# Editing a minibinder against a bacterial primase/polymerase domain

The surface this binder covers is built from the target's first helix, part of a later helix and a loop near the C-terminus, and it mixes hydrophobic and charged side chains. The target is a bacterial DNA primase/polymerase bifunctional N-terminal domain-containing protein, possibly just one domain of it. The minibinder has 64 residues and meets it with two helices. All structures and outcomes here come from computational prediction, not measurement.

Target sequence: MENIKVLEQLYRYIAHGYSLFPVHSVKDSKCTCANKDCKSIGKHSKTYNGLMNATNNIKTIKEMSNLWIDSNIGIATGRVSGIVVLDVDPRDDGDELLRVLTAQYQDLPRTVTALSGGGGLHYYFKYPESGIMSRNAFRSGLDFKSDDDWIIAPQSIHKSGQTYKWQEGFSPSDIPLALLPEWLHNLITS

Starting binder: MSAAERARERREILAALPRLARELRALLASGDTSPRTRRQIREVIITIMFLLEYLEDIADEERR

Co-folded model of the target and the binder:
Amino acid sequence: MENIKVLEQLYRYIAHGYSLFPVHSVKDSKCTCANKDCKSIGKHSKTYNGLMNATNNIKTIKEMSNLWIDSNIGIATGRVSGIVVLDVDPRDDGDELLRVLTAQYQDLPRTVTALSGGGGLHYYFKYPESGIMSRNAFRSGLDFKSDDDWIIAPQSIHKSGQTYKWQEGFSPSDIPLALLPEWLHNLITS
Amino acid sequence: MSAAERARERREILAALPRLARELRALLASGDTSPRTRRQIREVIITIMFLLEYLEDIADEERR
């Protein structure tokens, strides 16, 4: 029962072209890695080179089935999944800074959006044909995740105990990915 | 994989497929042809196809 529900969720993500890898989760406010001093609770790979071995192959997912039990879900960003993600952390005023940027340039288009378990937002966009690099902390509280990076996916558990969720009406099955706005593309590459 | 594990997985998949079929039927019965509904239909169909492929893999393992 639990195994098949996890598998179904993974297959629904793969249906959207996402490449996935298993991430440690959270149980009783502790990381499933069993390190009581873990600095990345629920936010690090279960396997060595997990991100580099992210997969959208259903047979590979089947072979890894035991690893997916009690796992958070990592989506490899960039060309491998066809997405880039603007990661907005309100604790470093990312939400306010984004509001300032959109007032200066233009609003973000409607797009696939997740609510992080920590109170932030993840905006997903199409990976541009020209390619683009990841750029973490390109502004305070604003990370841009593309090639060689990843984002934690909904149904994952945050260290606070809250679940990552798709914003209602903004899941991959609800709305298409928007194009990365030109102003944001230029800001990331400047 | 053991024979017991294969039997359990088969049962779980066979339980999931009717649920997915009901989801698909509800989407189709809505009469909605919007891009949103088409995306939802596509996701469900592909998920069903993946689970059927899993069943075939189980059957192949049993024949070996």

Each mutant is made from, and compared with, the best design so far, called the reference. Edits are always to the binder.

## The C-terminal half of binder helix 2

Q: Binder F50 packs against target Y11, I14 and I58. What does F50M do?

A: The mutant ranks lower, and the reference stays. Methionine touches the same residues, while binder I13 loses contact with target I4. A broad, rigid ring probably fills this hydrophobic patch better than a flexible chain.

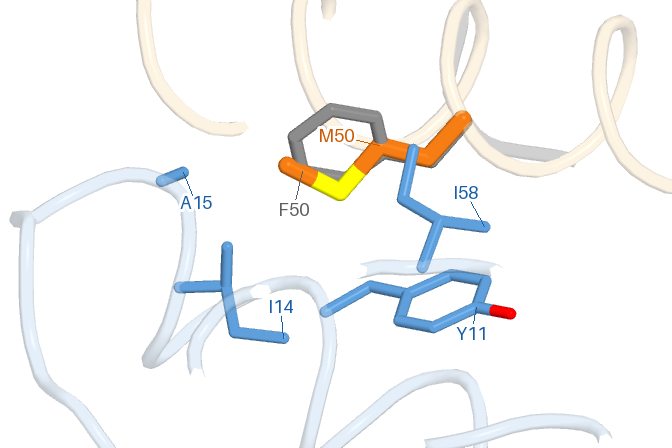
F50M beside target Y11, I14, A15 and I58, with the old side chain in gray, the new one in orange and the target's residues in blue. Each close-up shows one of several predicted models, with close polar atoms joined by dashes; a bond that most other predictions lack is treated as absent in the text.

Q: Near the end of helix 2, binder E61 forms a salt bridge with target K62. How does E61T fare?

A: The edit is predicted to be neutral and is not kept. Threonine makes no steady contact with the target, so the bridge seems to contribute little, as is common for exposed ion pairs.

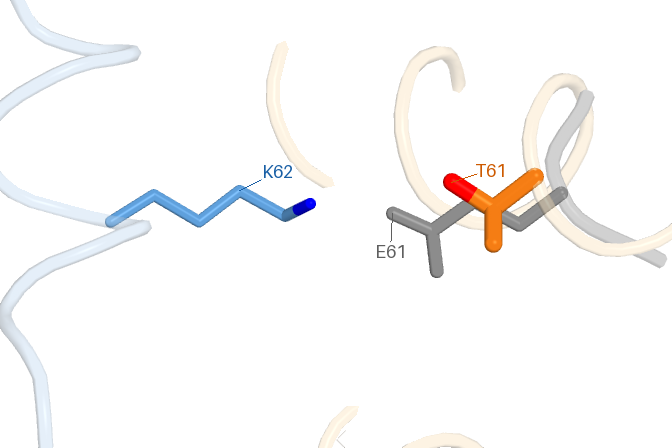
E61T shown with target K62.

Q: Binder Y54 lies against target L7 and K62. What follows from Y54D?

A: This mutant ranks higher and becomes the reference. D54 hydrogen-bonds to target Y11 and packs against both Y11 and K62. Binder E9 takes over from E61 as the salt-bridge partner of target K62, and binder I13 leaves target I4. A short carboxylate likely suits a spot between a tyrosine hydroxyl and a positive lysine.

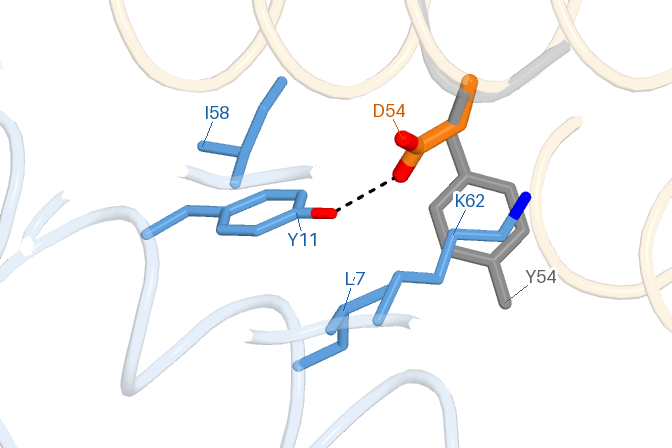
Y54D among target L7, Y11, I58 and K62.

## Along the target's first helix

Q: Binder E43, in helix 2, packs against target R12 and H16, with a salt bridge to the first and a hydrogen bond to the second. What is the effect of E43G?

A: It is predicted to be strongly deleterious and is dropped. The binder's placement becomes too uncertain to describe new contacts. Glycine removes the side chain behind those interactions and may also loosen the helix.

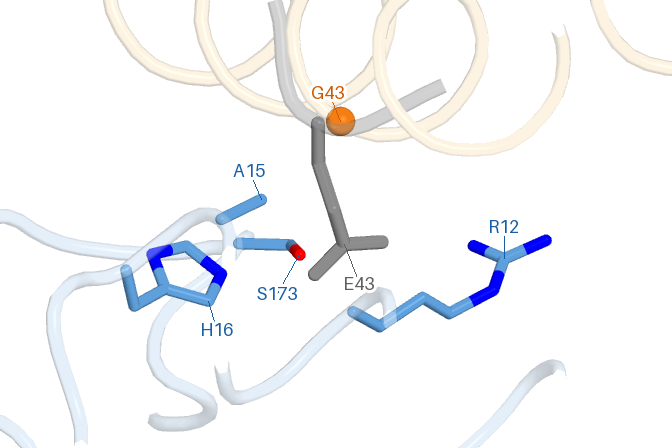
E43G with target R12, A15, H16 and S173.

Q: On helix 1, binder R19 makes a salt bridge with target E8. Where does R19A rank?

A: About level with the reference, which stands. Alanine has no lasting contact with the target, suggesting that this ion pair adds little overall.

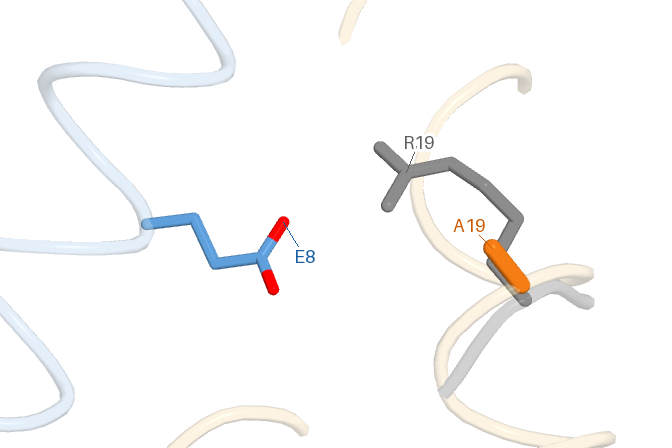
R19A opposite target E8.

Q: Binder I46, midway along helix 2, rests on target A15. What happens with I46Q?

A: The mutant ranks lower and is set aside. Glutamine still packs on target A15, which binder F50 now touches too. A polar amide is probably a poorer partner than isoleucine for alanine's methyl group.

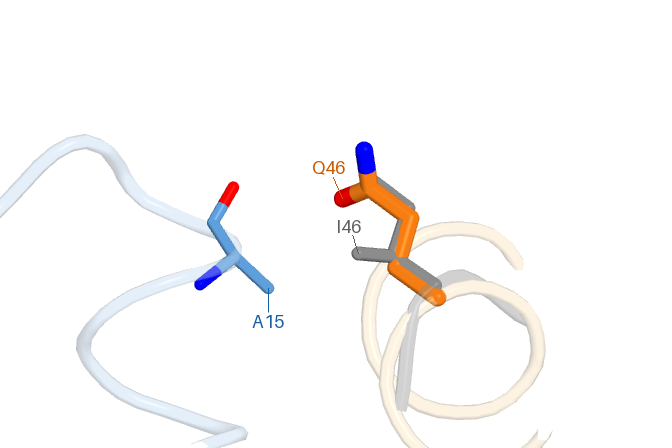
I46Q next to target A15.

Q: Starting again from binder I46 on target A15, how does I46F compare?

A: It ranks far lower, so isoleucine stays. Phenylalanine also packs on A15, so the contacts alone do not explain the drop. The ring may be too bulky where the helices meet. Together with the glutamine result, this suggests that both size and polarity matter here.

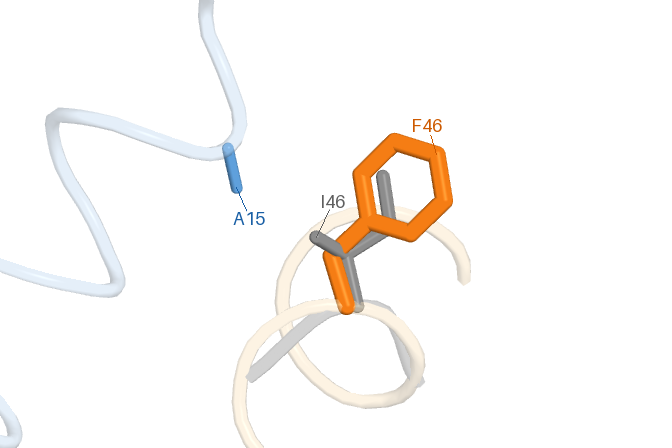
I46F next to target A15.

## Near the target's N-terminus

Q: Binder L51, in helix 2, packs against target Y11. What does L51F change?

A: The edit is predicted to be beneficial and joins Y54D in the reference. F51 keeps target Y11 and also reaches I4, L7 and E8. Binder L20 loses contact with target E8, and binder R19 now lies near the like-charged target K5. The ring appears to cover a largely hydrophobic stretch that leucine could not span.

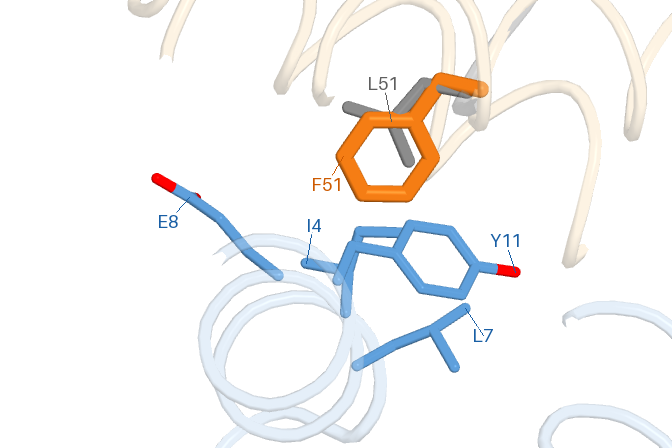
L51F against target I4, L7, E8 and Y11.

Q: Binder F51 now contacts target I4, L7, E8 and Y11. What comes of adding a hydroxyl with F51Y?

A: The mutant ranks lower, and F51 is retained. Tyrosine gains a hydrogen bond to target E8 and keeps I4 and Y11, but loses L7. Binder R19 also moves away from target K5. Accommodating the hydroxyl may shift the ring off the hydrophobic surface, at a cost the new bond does not repay.

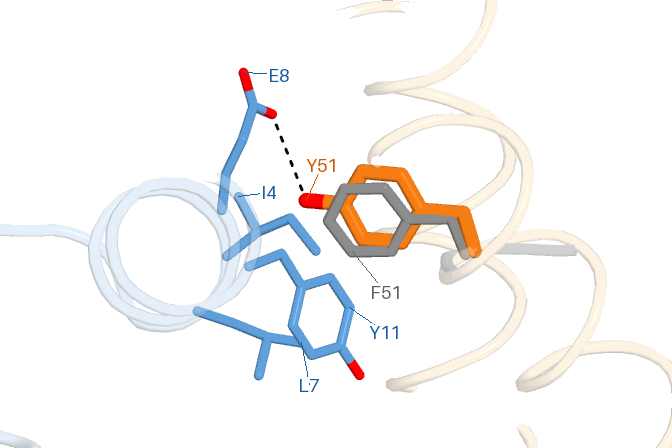
F51Y against target I4, L7, E8 and Y11.

Q: Binder R19 pairs with target E8 but also sits near the positive target residues K5 and R12. What does the charge reversal R19E do?

A: The prediction is neutral, and the reference is unchanged. E19 forms a salt bridge with target K5 in place of the one to E8. With both signs of charge nearby, either side chain can apparently find a partner.

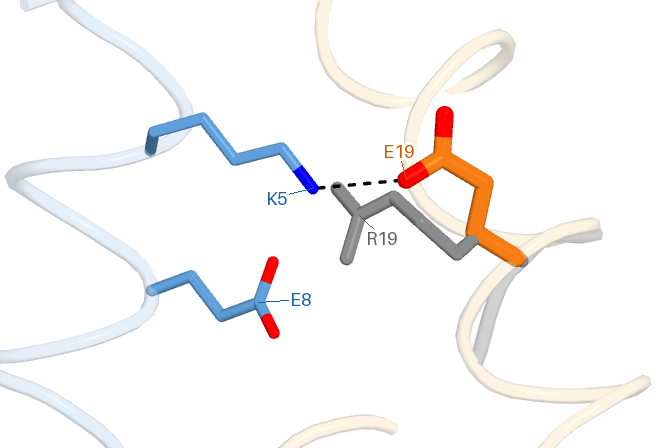
R19E with target K5 and E8.

## Across both binder helices

Q: Binder E43 packs against and bonds to target R12 and H16. How does the small, polar replacement E43S fare?

A: It ranks far lower and is discarded. Serine only grazes target A15, H16 and S173. Binder R39 loses target S173, while binder F50 gains target A15. Since glycine also ranks far lower, the likely common cause is the loss of glutamate's reach and charge.

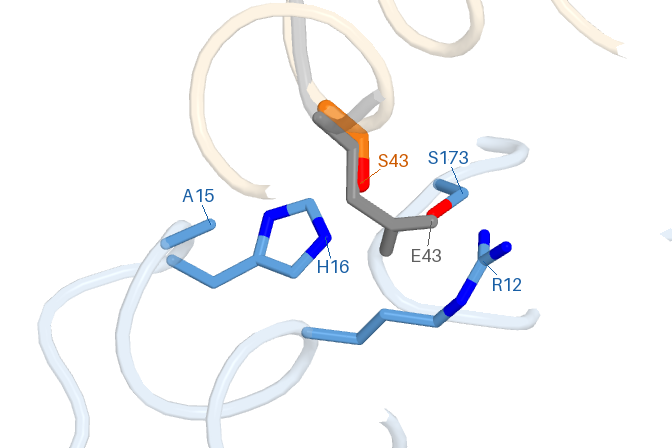
E43S with target R12, A15, H16 and S173.

Q: Binder A16, on helix 1, just brushes target I4. What is predicted for A16M?

A: A neutral result, so alanine remains. Methionine packs against target I4, K5 and E8, while binder R39 loses target S173. The added contact brings no net gain, perhaps because the flexible chain lies on a mostly charged, exposed surface.

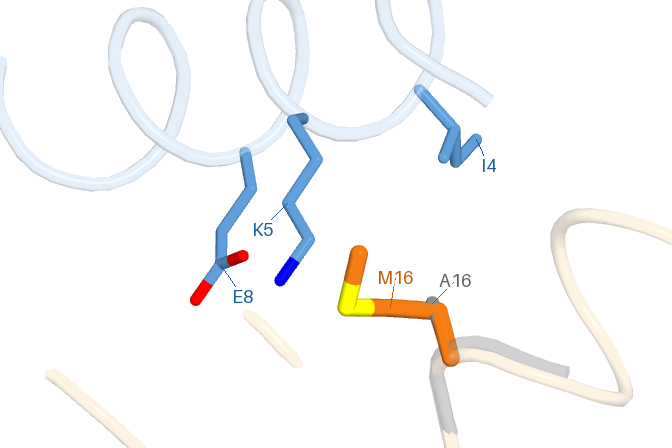
A16M alongside target I4, K5 and E8.

## The end of helix 2 and the binder's tail

Q: Binder D54 hydrogen-bonds to target Y11 and packs against Y11 and K62. Where does D54Q rank?

A: Lower than the reference, which keeps D54. Glutamine preserves the hydrogen bond and the K62 contact but no longer packs on Y11, and binder R19 moves away from target K5. Both glutamine and the original tyrosine are larger than aspartate and uncharged, so compactness, negative charge or both may be what counts.

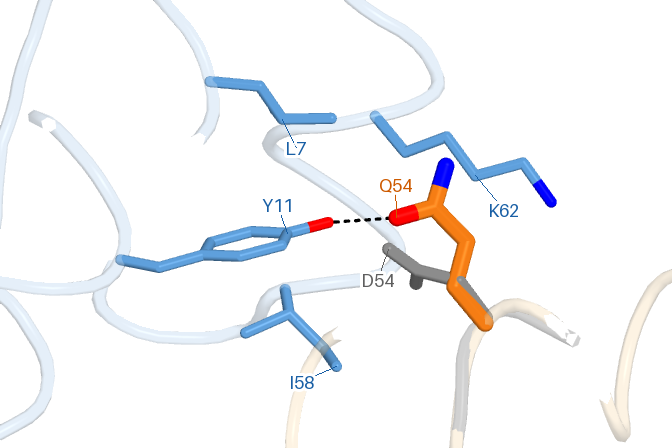
D54Q among target L7, Y11, I58 and K62.

Q: Binder R64, the last residue of the chain, has no steady contact with the target. What is the effect of R64Q?

A: The mutant ranks about the same and is not adopted. Glutamine makes no steady contact either, as might be expected in a loose tail. Binder R19 again leaves target K5, so that shift can accompany even a distant edit and probably means little.

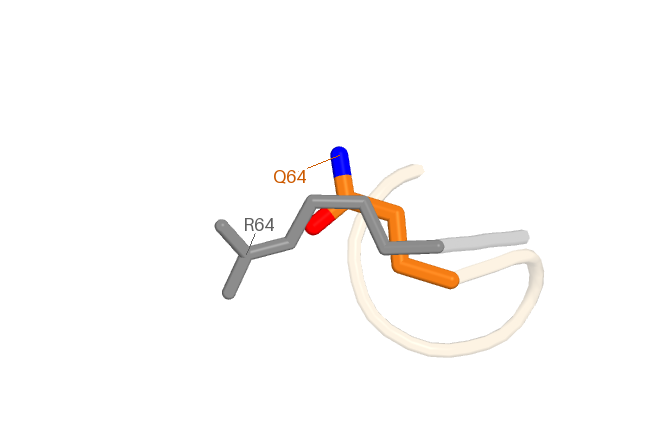
R64Q, with no target residue close enough to be drawn.

## Around target R12

Q: In the reference, binder T47 of helix 2 lightly touches target E8, Y11 and R12. What does T47V do?

A: It is predicted to be neutral, and threonine stays. Valine, similar in shape but nonpolar, packs on target Y11 and R12. Meanwhile binder E43 stops packing on target H16, and binder R39 on target S173. The gains and losses may simply cancel.

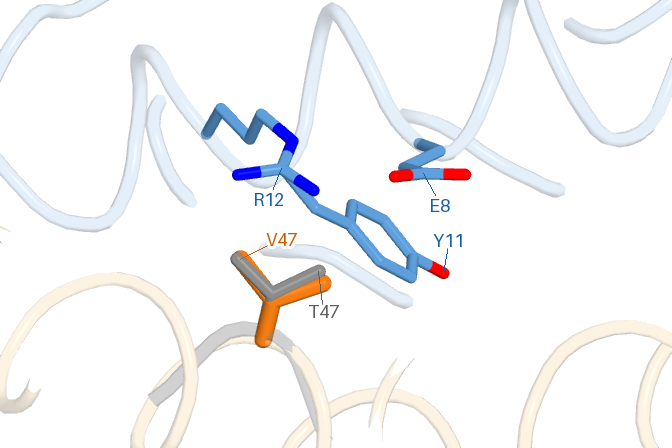
T47V near target E8, Y11 and R12.

Q: Binder R19 bridges to target E8 and lies close to target K5 and R12. How does R19H compare?

A: It ranks level with the reference and is not carried forward. Histidine makes only glancing contact with target E8 and R12, and binder T47 now packs on target R12. With alanine, glutamate and histidine all neutral, arginine's attraction and repulsion here may roughly balance.

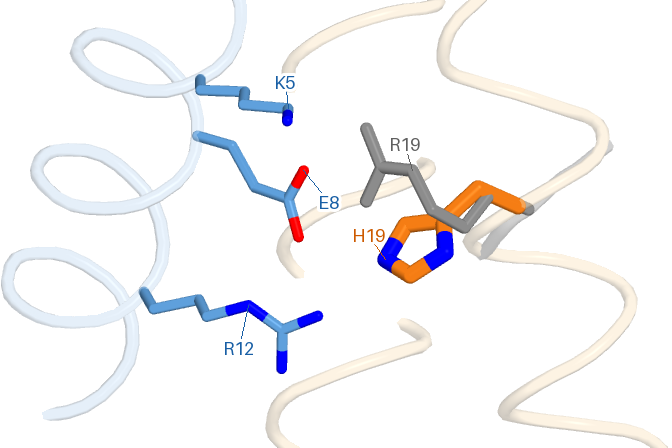
R19H with target K5, E8 and R12.

Q: Binder E23, on helix 1, forms a salt bridge with target R12 and sits near the like-charged target E8. What follows from E23W?

A: The edit is predicted to be deleterious and is left out. Tryptophan packs on target R12, as does binder T47. Binder E43 gains a hydrogen bond to target S173, and binder R19 leaves target K5. These changes apparently do not make up for the lost salt bridge, though the ring's bulk could also contribute.

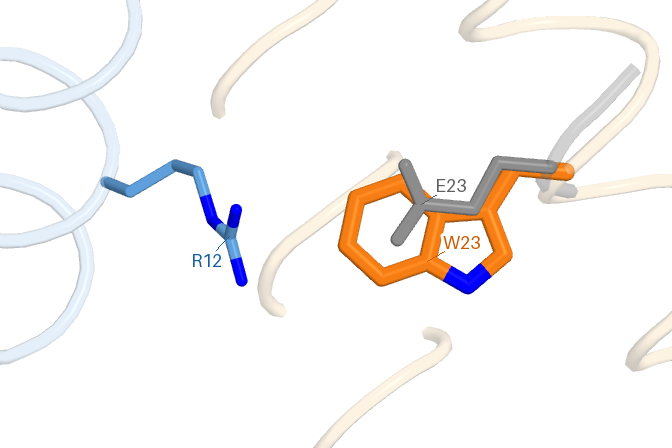
E23W beside target R12.

## The complete interface

The best design is Y54D/L51F. It ranks far higher than the starting binder, and its interface is predicted with confidence.

Final binder: MSAAERARERREILAALPRLARELRALLASGDTSPRTRRQIREVIITIMFFLEDLEDIADEERR

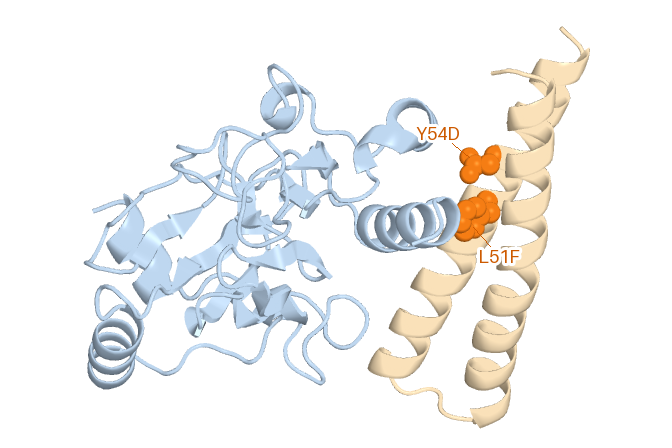
The whole final complex, with the target in pale blue, the binder in pale orange and the side chains that differ from the start as orange spheres.

## What this target wants from a binder

Binder helix 2 carries most of the modelled interface. The predictions favor phenylalanine at binder position 50, against target Y11, I14 and I58, and at 51, against target I4, L7, E8 and Y11. Over target A15, they favor a moderately sized aliphatic side chain, isoleucine, at binder position 46.

Around this core, the predictions favor acidic binder residues: E43 reaching target R12 and H16, E23 pairing with target R12, and the short D54 between target Y11 and K62. Binder R36, R39 and Q40 meet the target's loop from S173 to P176, and binder E9 and D57 pair with target K62 and K59, but no edit tests their importance. Binder positions 16, 19, 47, 61 and 64 tolerate the replacements tried, without predicted gain.

Above all, the predictions argue against cutting binder E43 down to a tiny side chain or placing a bulky ring at 46. They also disfavor glutamine at binder position 46 or 54, methionine at 50, tyrosine at 51 or 54, and tryptophan at 23.